The target is the flagellar export chaperone FliS from an unclassified Marinobacterium, or possibly one domain of it.

Target sequence: MFLAQRALHNYNTIDTDAKASFATPYQLTQMLFAGAMKSLALVPVLMERKEFATCAKEVTRSVGIINGLRESLDLSQGELAENLYELYSYMTREIVRAHREKDPEAVRKVRALLAEIDEAWNQIPIELRG

Starting minibinder: SEDEEDEADAFLESMNDEDIRELAKSESRPLKRLQRIMNDPDSGDEELKELAKEAYNKFKNKIKKILERVRSDGGDDGDEEEEQ

Here is the predicted structure of the unmutated complex.
């Protein structure tokens, strides 16, 4: 009971320093990618089962994560930021379109793109990870 | 089983949209760190600077290749056979 209450408190209390102490920025990014990819893996199955309310919830969650990643970018910092912004914009457009048109294959393709970006993050040497 | 996916989902489920968005804004910190290391005029650690330059360029080039593939597929592979 006491440990569960402490865990909920830490989780619900937003403290940037506390979160940085528990996970590096790279680890936080990995968790966000994993969450978005999990939601996108569910969407095609939910479409096939015609569980539309749950499907929309998973679409909203994945789009929300990807939009947050996009909004984190500082476009004044060059081509990489601009290219990531464009990729994330494409992904959210495609997820929304695929959901509306019930196109599960397009969702799987977006998930695969996100996985490629995640893999590229994993190639950054440990010495450079905060 | 889907235990790893359920754990990630449980973590994010207890966060409201504002907290998730705030957390996602941290994603730019790793890129800013690489740029800071490779451009630091006061650092004497040339090996670390070179490693950061290599990692940044490798990541940038990978993203560029992904984007080029997306533009080629999206523009030509469209399921729409509409003529403009």
């Amino acid at each position: 009971m006491f440990l569960a209450q402490r865990a909920l408190h830490n989780y619900n209390t937003i403290d940037t320093d506390a979160k940085a102490s528990f996970a590096t920025p790279y680890q936080l990014t990995q968790m966000l990618f994993a969450g978005a990819m999990k939601s996108l893996a569910l969407v095609p199955v939910l479409m096939e089962r015609k569980e539309f309310a749950t499907c929309a919830k998973e679409v909203t969650r994945s789009v929300g994560i990807i939009n947050g990643l996009r909004e984190s970018l500082d476009l004044s910092q060059g081509e990489l930021a601009e290219n990531l912004y464009e990729l994330y914009s494409y992904m959210t457009r495609e997820i929304v379109r695929a959901h509306r048109e019930k196109d599960p294959e397009a969702v799987r393709k977006v998930r695969a793109l996100l996985a490629e970006i995640d893999e590229a993050w994993n190639q950054i040497p440990i010495e450079l990870r905060g | 089983s889907e235990d790893e996916e359920d754990e990630a989902d449980a973590f994010l489920e207890s966060m409201n949209d504002e907290d998730i968005r705030e957390l996602a804004k941290s994603e730019s910190r790793p890129l800013k760190r690489l740029q800071r290391i490779m451009n630091d005029p006061d650092s004497g650690d040339e090996e670390l600077k070179e490693l950061a330059k290599e990692a940044y360029n490798k990541f940038k080039n990978k993203i560029k290749k992904i984007l080029e593939r997306v533009r080629s597929d999206g523009g030509d592979d469209g399921d729409e056979e509409e003529e403009q």

None of these binders was made or tested, and all structures and binding effects described here are computed predictions.

## Trial 1: Positions 14 and 34

S14A+L34V left predicted binding about level with the starting design, the initial baseline. Position 14, in binder helix 1, stayed off the target. In helix 2, L34 had rested against target L128, which the shorter valine only grazed. Binder L48 also left L128, while A55 reached target P125. This patch seemed to tolerate some rearrangement, and the baseline was kept.

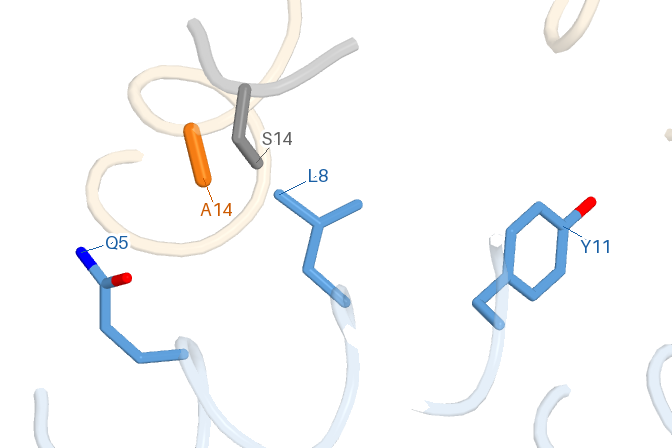
S14A near target Q5, L8 and Y11, with the old side chain gray, the new one orange and target residues blue. The close-ups each come from a single predicted structure, whose polar contacts are dashed; the text goes by what most predictions agree on, which may be fewer bonds.

## Trial 2: Positions 27 and 30

E27D+P30M, both in helix 2, made no clear difference in silico. The shorter aspartate still touched target T29 and W121, but lost glutamate's contact with L69 and its hydrogen bonds to S72 and W121. Methionine kept proline's contacts with target Y26 and W121 and exchanged P25 for R129. The two effects may have been small or may have cancelled. Neither change was retained.

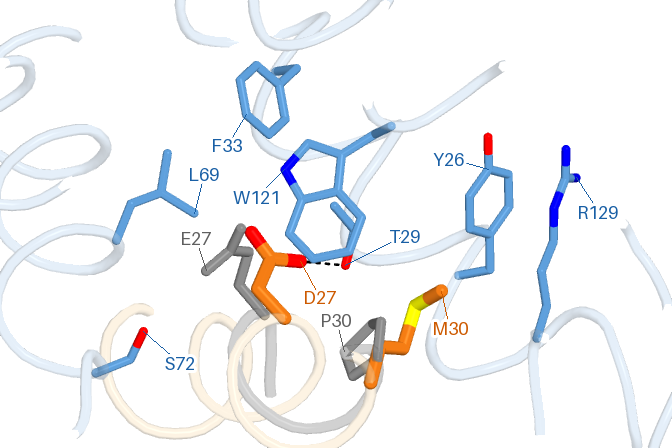
E27D+P30M with target Y26, T29, L69, S72, W121 and R129.

## Trial 3: Positions 11, 62 and 79

With F11M+K62M+D79S, the binder was about as likely to bind as before, by the model. In helix 1, methionine preserved phenylalanine's contact with target M31 and added A4. In helix 3, M62 lay against target A120, as lysine had, and also reached Q123. Loop position 79 remained off the interface. The extra contacts brought no net benefit, so the baseline stood.

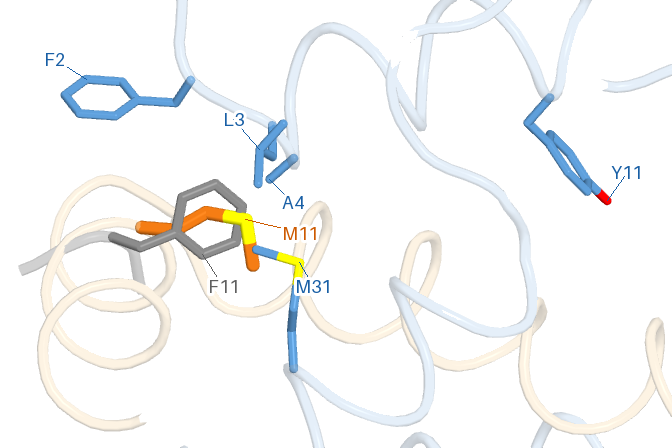
F11M beside target F2, L3, A4, Y11 and M31.

## Trial 4: Positions 6, 8 and 69

D6N+A8G+R69E produced neither a predicted gain nor a loss and was set aside. In helix 1, asparagine gave up D6's salt bridge to target K38, and position 8 stayed marginal. In helix 3, R69E replaced a salt bridge to target E116 with a close pairing of negative charges. However, binder E13 now paired with K38 and binder K62 with E116. Neighboring charges may have covered for the missing ones.

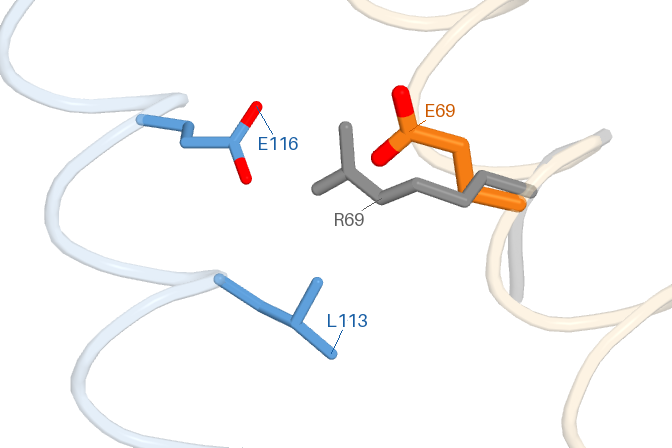
R69E next to target L113 and E116.

## Trial 5: Position 11

F11L performed much like the baseline in silico. The smaller, aliphatic side chain in helix 1 met target A4 instead of M31, and binder E27 slipped off target L69. Together with the methionine variant, this suggested that position 11 did not need an aromatic ring. The baseline kept phenylalanine.

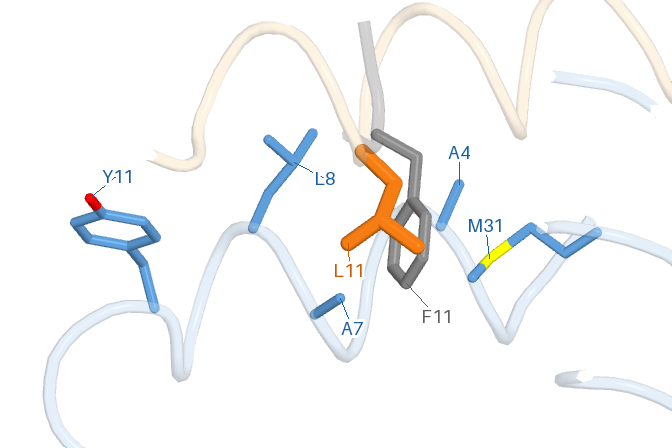
F11L among target A4, A7, L8, Y11 and M31.

## Trial 6: Position 35

The model rated Q35K about as likely to bind as the baseline. Glutamine, in helix 2, had only brushed target Q77, whereas lysine hydrogen-bonded to its side chain and backbone. Meanwhile, binder E27 traded target T29 and L69 for L28. New hydrogen bonds often add little because they replace bonds to water, which may apply here. The change was not adopted.

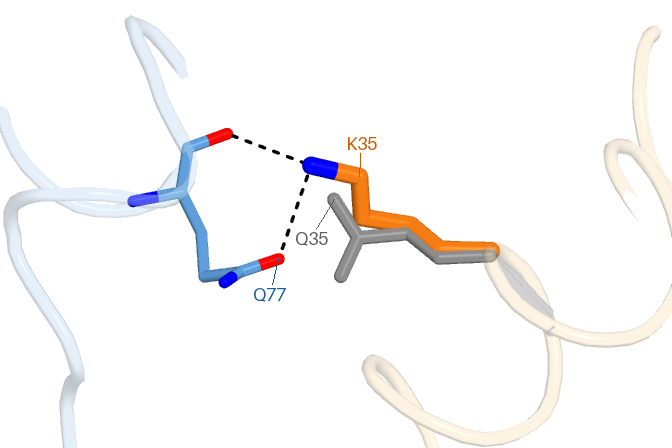
Q35K alongside target Q77.

## Trial 7: Positions 6, 11 and 13

D6T+F11L+E13R, all in helix 1, gave a predicted gain and became the baseline. Threonine lost the salt bridge to target K38, and leucine settled against target A7 and M31. E13 had scarcely reached target R61, but arginine lay along it, despite their like charges, and formed a salt bridge with target E58.

Elsewhere, binder L12 met target M31 and binder K32 paired with target D74, while binder R21 and S28 released target E71 and S72, respectively. Since F11L alone had been neutral, the new bridge to E58 is a plausible contributor, but E13R was not tested separately.

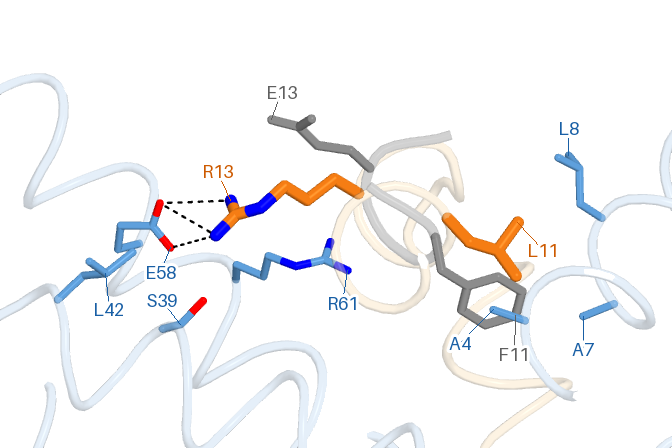
F11L+E13R with target A4, A7, L8, E58 and R61.

## Trial 8: Positions 8 and 21

A8N+R21K outperformed the baseline in silico, and both changes were carried forward. Asparagine in helix 1 touched target M31, as alanine had, and position 21 in helix 2 held no lasting contact before or after. Farther away, binder A55 gained target P125 and binder K62 bridged to target E116, while V70 left target L87. The contacts at the changed positions do not explain the gain.

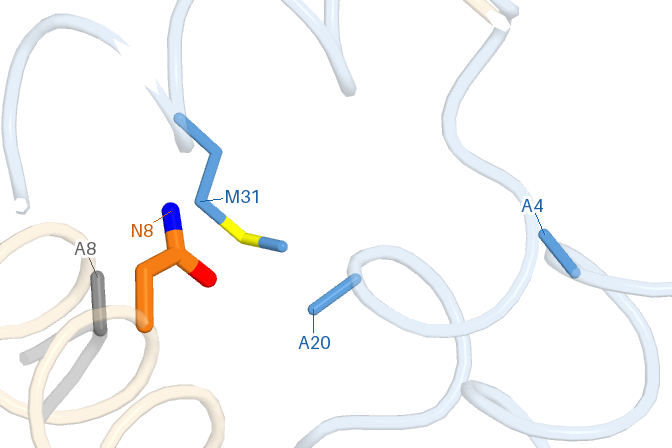
A8N near target A4, A20 and M31.

## Trial 9: Positions 22 and 26

A predicted loss followed E22I+S26T, both in helix 2, and the pair was dropped. Position 22 stayed clear of the target. Threonine kept serine's contacts with target P25 and L28 and added hydrogen bonds to the P25 backbone and to T29, but the backbone of binder E27 lost its own bond to T29.

Both new residues branch at the beta carbon, which can strain a helix, and isoleucine put a nonpolar group where the target offered no partner. Either could have outweighed the added bonds.

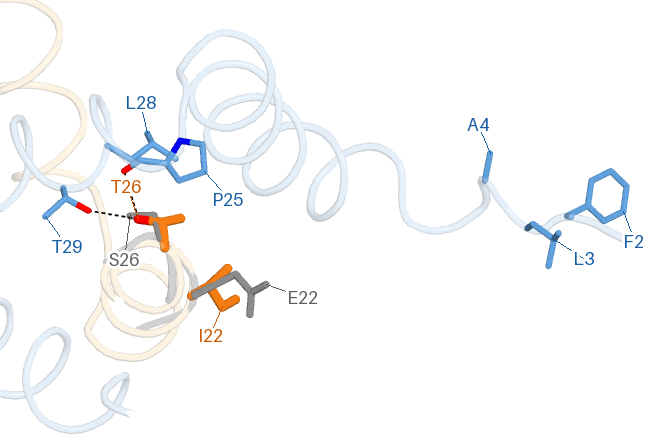
E22I+S26T with target F2, L3, A4, P25, L28 and T29.

## Trial 10: Positions 19, 66 and 80

D19E+I66L+E80P had no clear effect on predicted binding. Position 19 in helix 2 and loop position 80 remained away from the target. In helix 3, leucine kept isoleucine's contacts with target L87 and E116 and extended to L113. Either branched hydrophobic residue appeared to suit this site, and the baseline was unchanged.

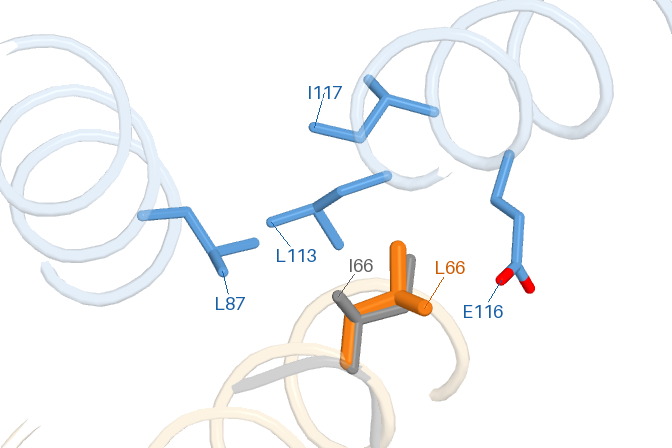
I66L facing target L87, L113, E116 and I117.

## Trial 11: Position 30

P30Q made the binder more likely to bind, by the model, and entered the baseline. Proline, in helix 2, had sat against target P25, Y26 and W121. Glutamine kept only W121 of these but hydrogen-bonded to the backbone of target L128 and G130. Nearby, binder E27 gained W121 and binder S26 bonded to the backbone of target T29.

Here the gain belongs to a single change. A likely reason is that glutamine can secure the target's C-terminal loop through hydrogen bonds that proline cannot donate, and that the methionine of trial 2 had not made.

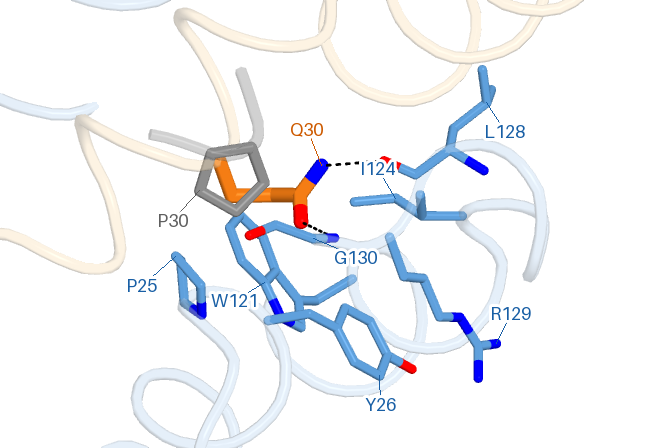
P30Q with target P25, Y26, W121, L128 and G130.

## Trial 12: Positions 19, 35 and 63

Predicted binding held steady with D19E+Q35R+I63V. In helix 2, glutamate lost the contact that D19 had by now made with target L3. Arginine kept Q35's hydrogen bond to the target Q77 backbone and engaged its side chain too. In helix 3, valine still met target L80, N83 and L84 but fell short of I117. A smaller hydrophobic residue seemed tolerable in this combination, which was not kept.

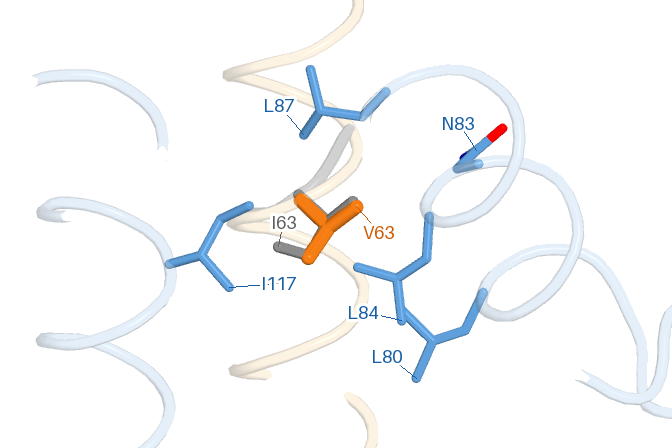
I63V against target L80, N83, L84, L87 and I117.

## Trial 13: Positions 4, 20 and 71

E4K+I20L+R71A roughly matched the baseline in silico without replacing it. Position 4 in helix 1 had no target partner with either charge. In helix 2, leucine retained isoleucine's contact with target I65 and added G64. Alanine in helix 3 removed R71's salt bridge to target E86, suggesting that this bridge was dispensable, unless the other changes compensated.

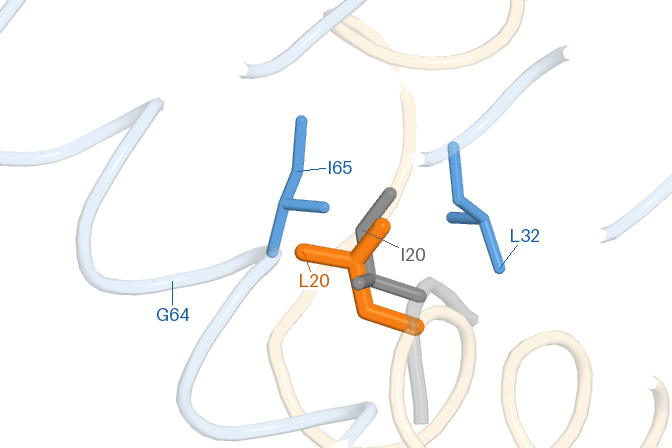
I20L beside target L32, G64 and I65.

## Trial 14: Position 51

L51V was no more or less likely to bind, by the model. Valine in helix 3 stayed against target P125 and L128 but lacked leucine's reach to E127. The nonpolar partners were therefore preserved, and they probably mattered more. Leucine stayed in the baseline.

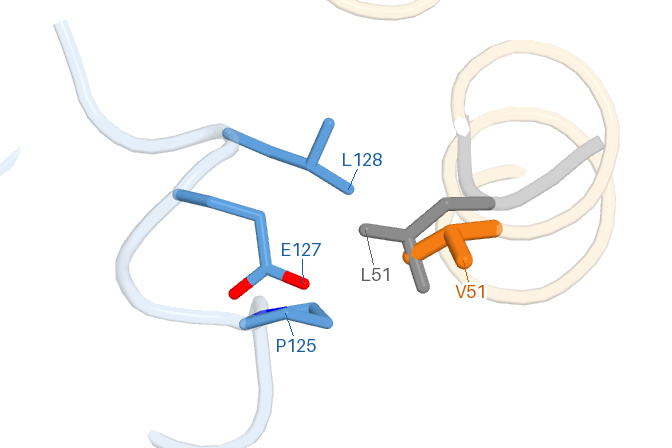
L51V near target P125, E127 and L128.

## Trial 15: Positions 19, 30 and 35

D19E+Q30Y+Q35M, all in helix 2, came out about even in silico. Position 19 shifted from target L3 to L8, and methionine touched target Q77 without glutamine's hydrogen bond. Tyrosine spread across target P25, Y26, W121, I124 and L128, keeping the bond to the L128 backbone but losing the one to G130. Binder A52 and A55 lost their contacts with that loop.

Glutamine and tyrosine shared the L128 bond, consistent with a role for a hydrogen-bond donor at position 30. The baseline retained glutamine.

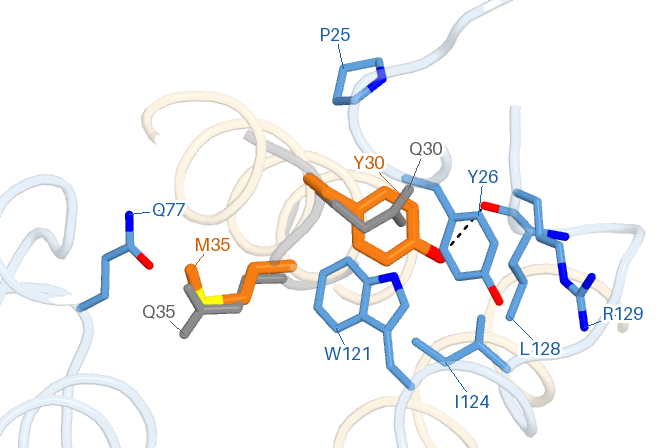
Q30Y+Q35M with target P25, Y26, Q77, W121, I124 and L128.

## Trial 16: Positions 9, 27 and 29

D9E+E27R+R29Y underperformed in silico and was discarded. In helix 1, glutamate kept D9's salt bridge to target K38 but lost the one to R61. In helix 2, E27 had nestled among target T29, L69, Y88 and W121, hydrogen-bonding to T29 and Y88. Arginine abandoned this site and only skimmed target A20, S21, P25 and L28. Tyrosine loosened position 29's contact with target P25.

The binder also shifted on the target, with L23 leaving target L32 and A24 leaving target L69. Since aspartate had been tolerated at position 27, a long, positive side chain may have fitted poorly there, though the other changes could share responsibility.

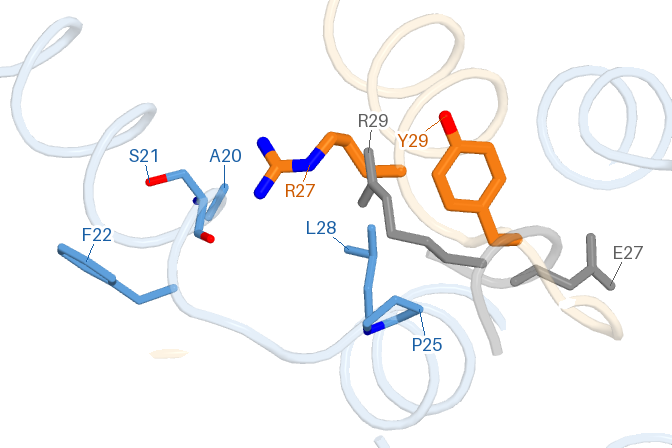
E27R+R29Y near target A20, S21, F22, P25 and L28, with the old binder superimposed on the new pose.

## Trial 17: Position 64

K64R brought no appreciable predicted gain or loss. Both side chains formed a salt bridge from helix 3 to target E79, so either positive residue seemed to serve. The baseline kept lysine.

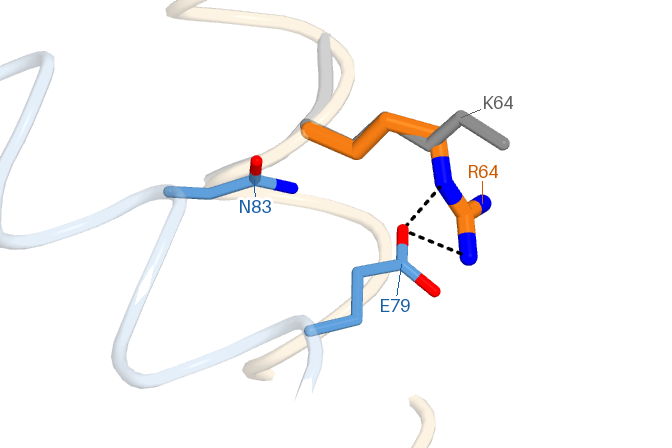
K64R next to target E79 and N83.

## Trial 18: Positions 15, 19 and 34

By the model, M15F+D19Y+L34V left the chance of binding about the same. Loop residue 15 lost its faint contact with target L3. In helix 2, tyrosine gave up L3 and merely grazed target A20, while valine lost I124 and weakened its contact with L128. Binder Q30 and R33 gained target R129, perhaps compensating. Neither aromatic ring found a firm partner, and the baseline stood.

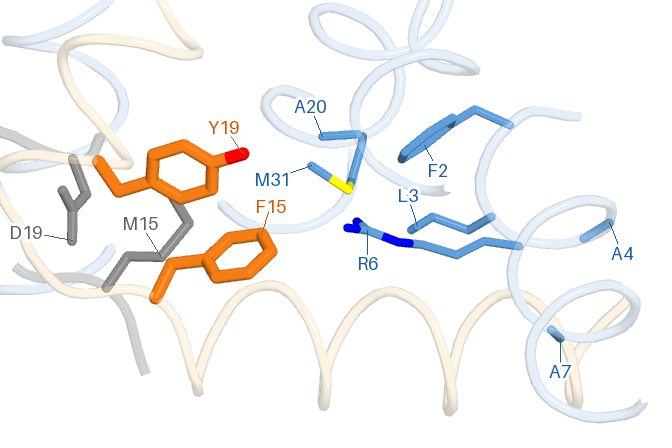
M15F+D19Y with target F2, L3, A4, A7, A20 and M31.

## What the predictions favor

The best design came from trial 11 and carried D6T+A8N+F11L+E13R+R21K+P30Q. It was far more likely to bind than the starting design, by the model, and its interface was predicted with confidence.

Final minibinder: SEDEETENDALLRSMNDEDIKELAKSESRQLKRLQRIMNDPDSGDEELKELAKEAYNKFKNKIKKILERVRSDGGDDGDEEEEQ

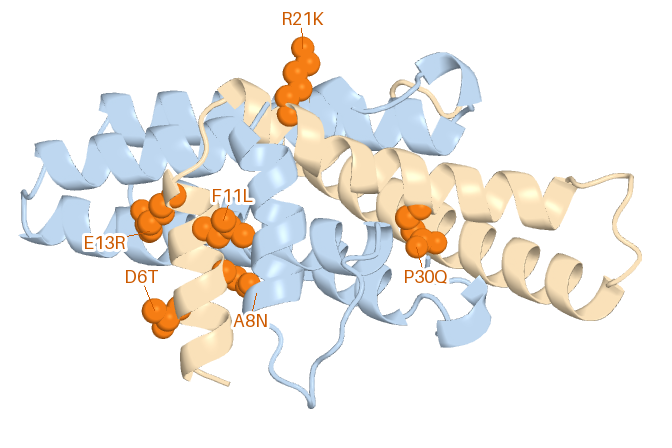
The final complex, with the target pale blue, the binder pale orange and side chains that differ from the start as orange spheres.

The predictions favor a broad hydrophobic face. Binder L12, I20, L23 and A24 covered target L28, M31, L32, I65 and L69. Binder L31, F59, I63, I66, L67 and V70 covered the surface around target L80, L84, L87, L113 and W121, while L34 and L51 met target L128. Many of these were never varied, so their importance is inferred from contacts. Where similar nonpolar residues were tried, they were tolerated.

Among polar positions, the clearest preference was for glutamine over proline at binder position 30, bonding to the target's C-terminal backbone. The favored design also kept serine at 26, an acidic residue at 27 near target Y88 and W121, aspartate at 9 between target K38 and R61, and arginine at 13 facing target E58. Positive residues in helix 3 complemented target E79, E86 and E116, although individual bridges appeared replaceable.

The combinations to avoid are E22I+S26T and D9E+E27R+R29Y, both of which disturbed binder position 27 in the models. Extra contacts alone, such as those to target Q77, offered no predicted advantage.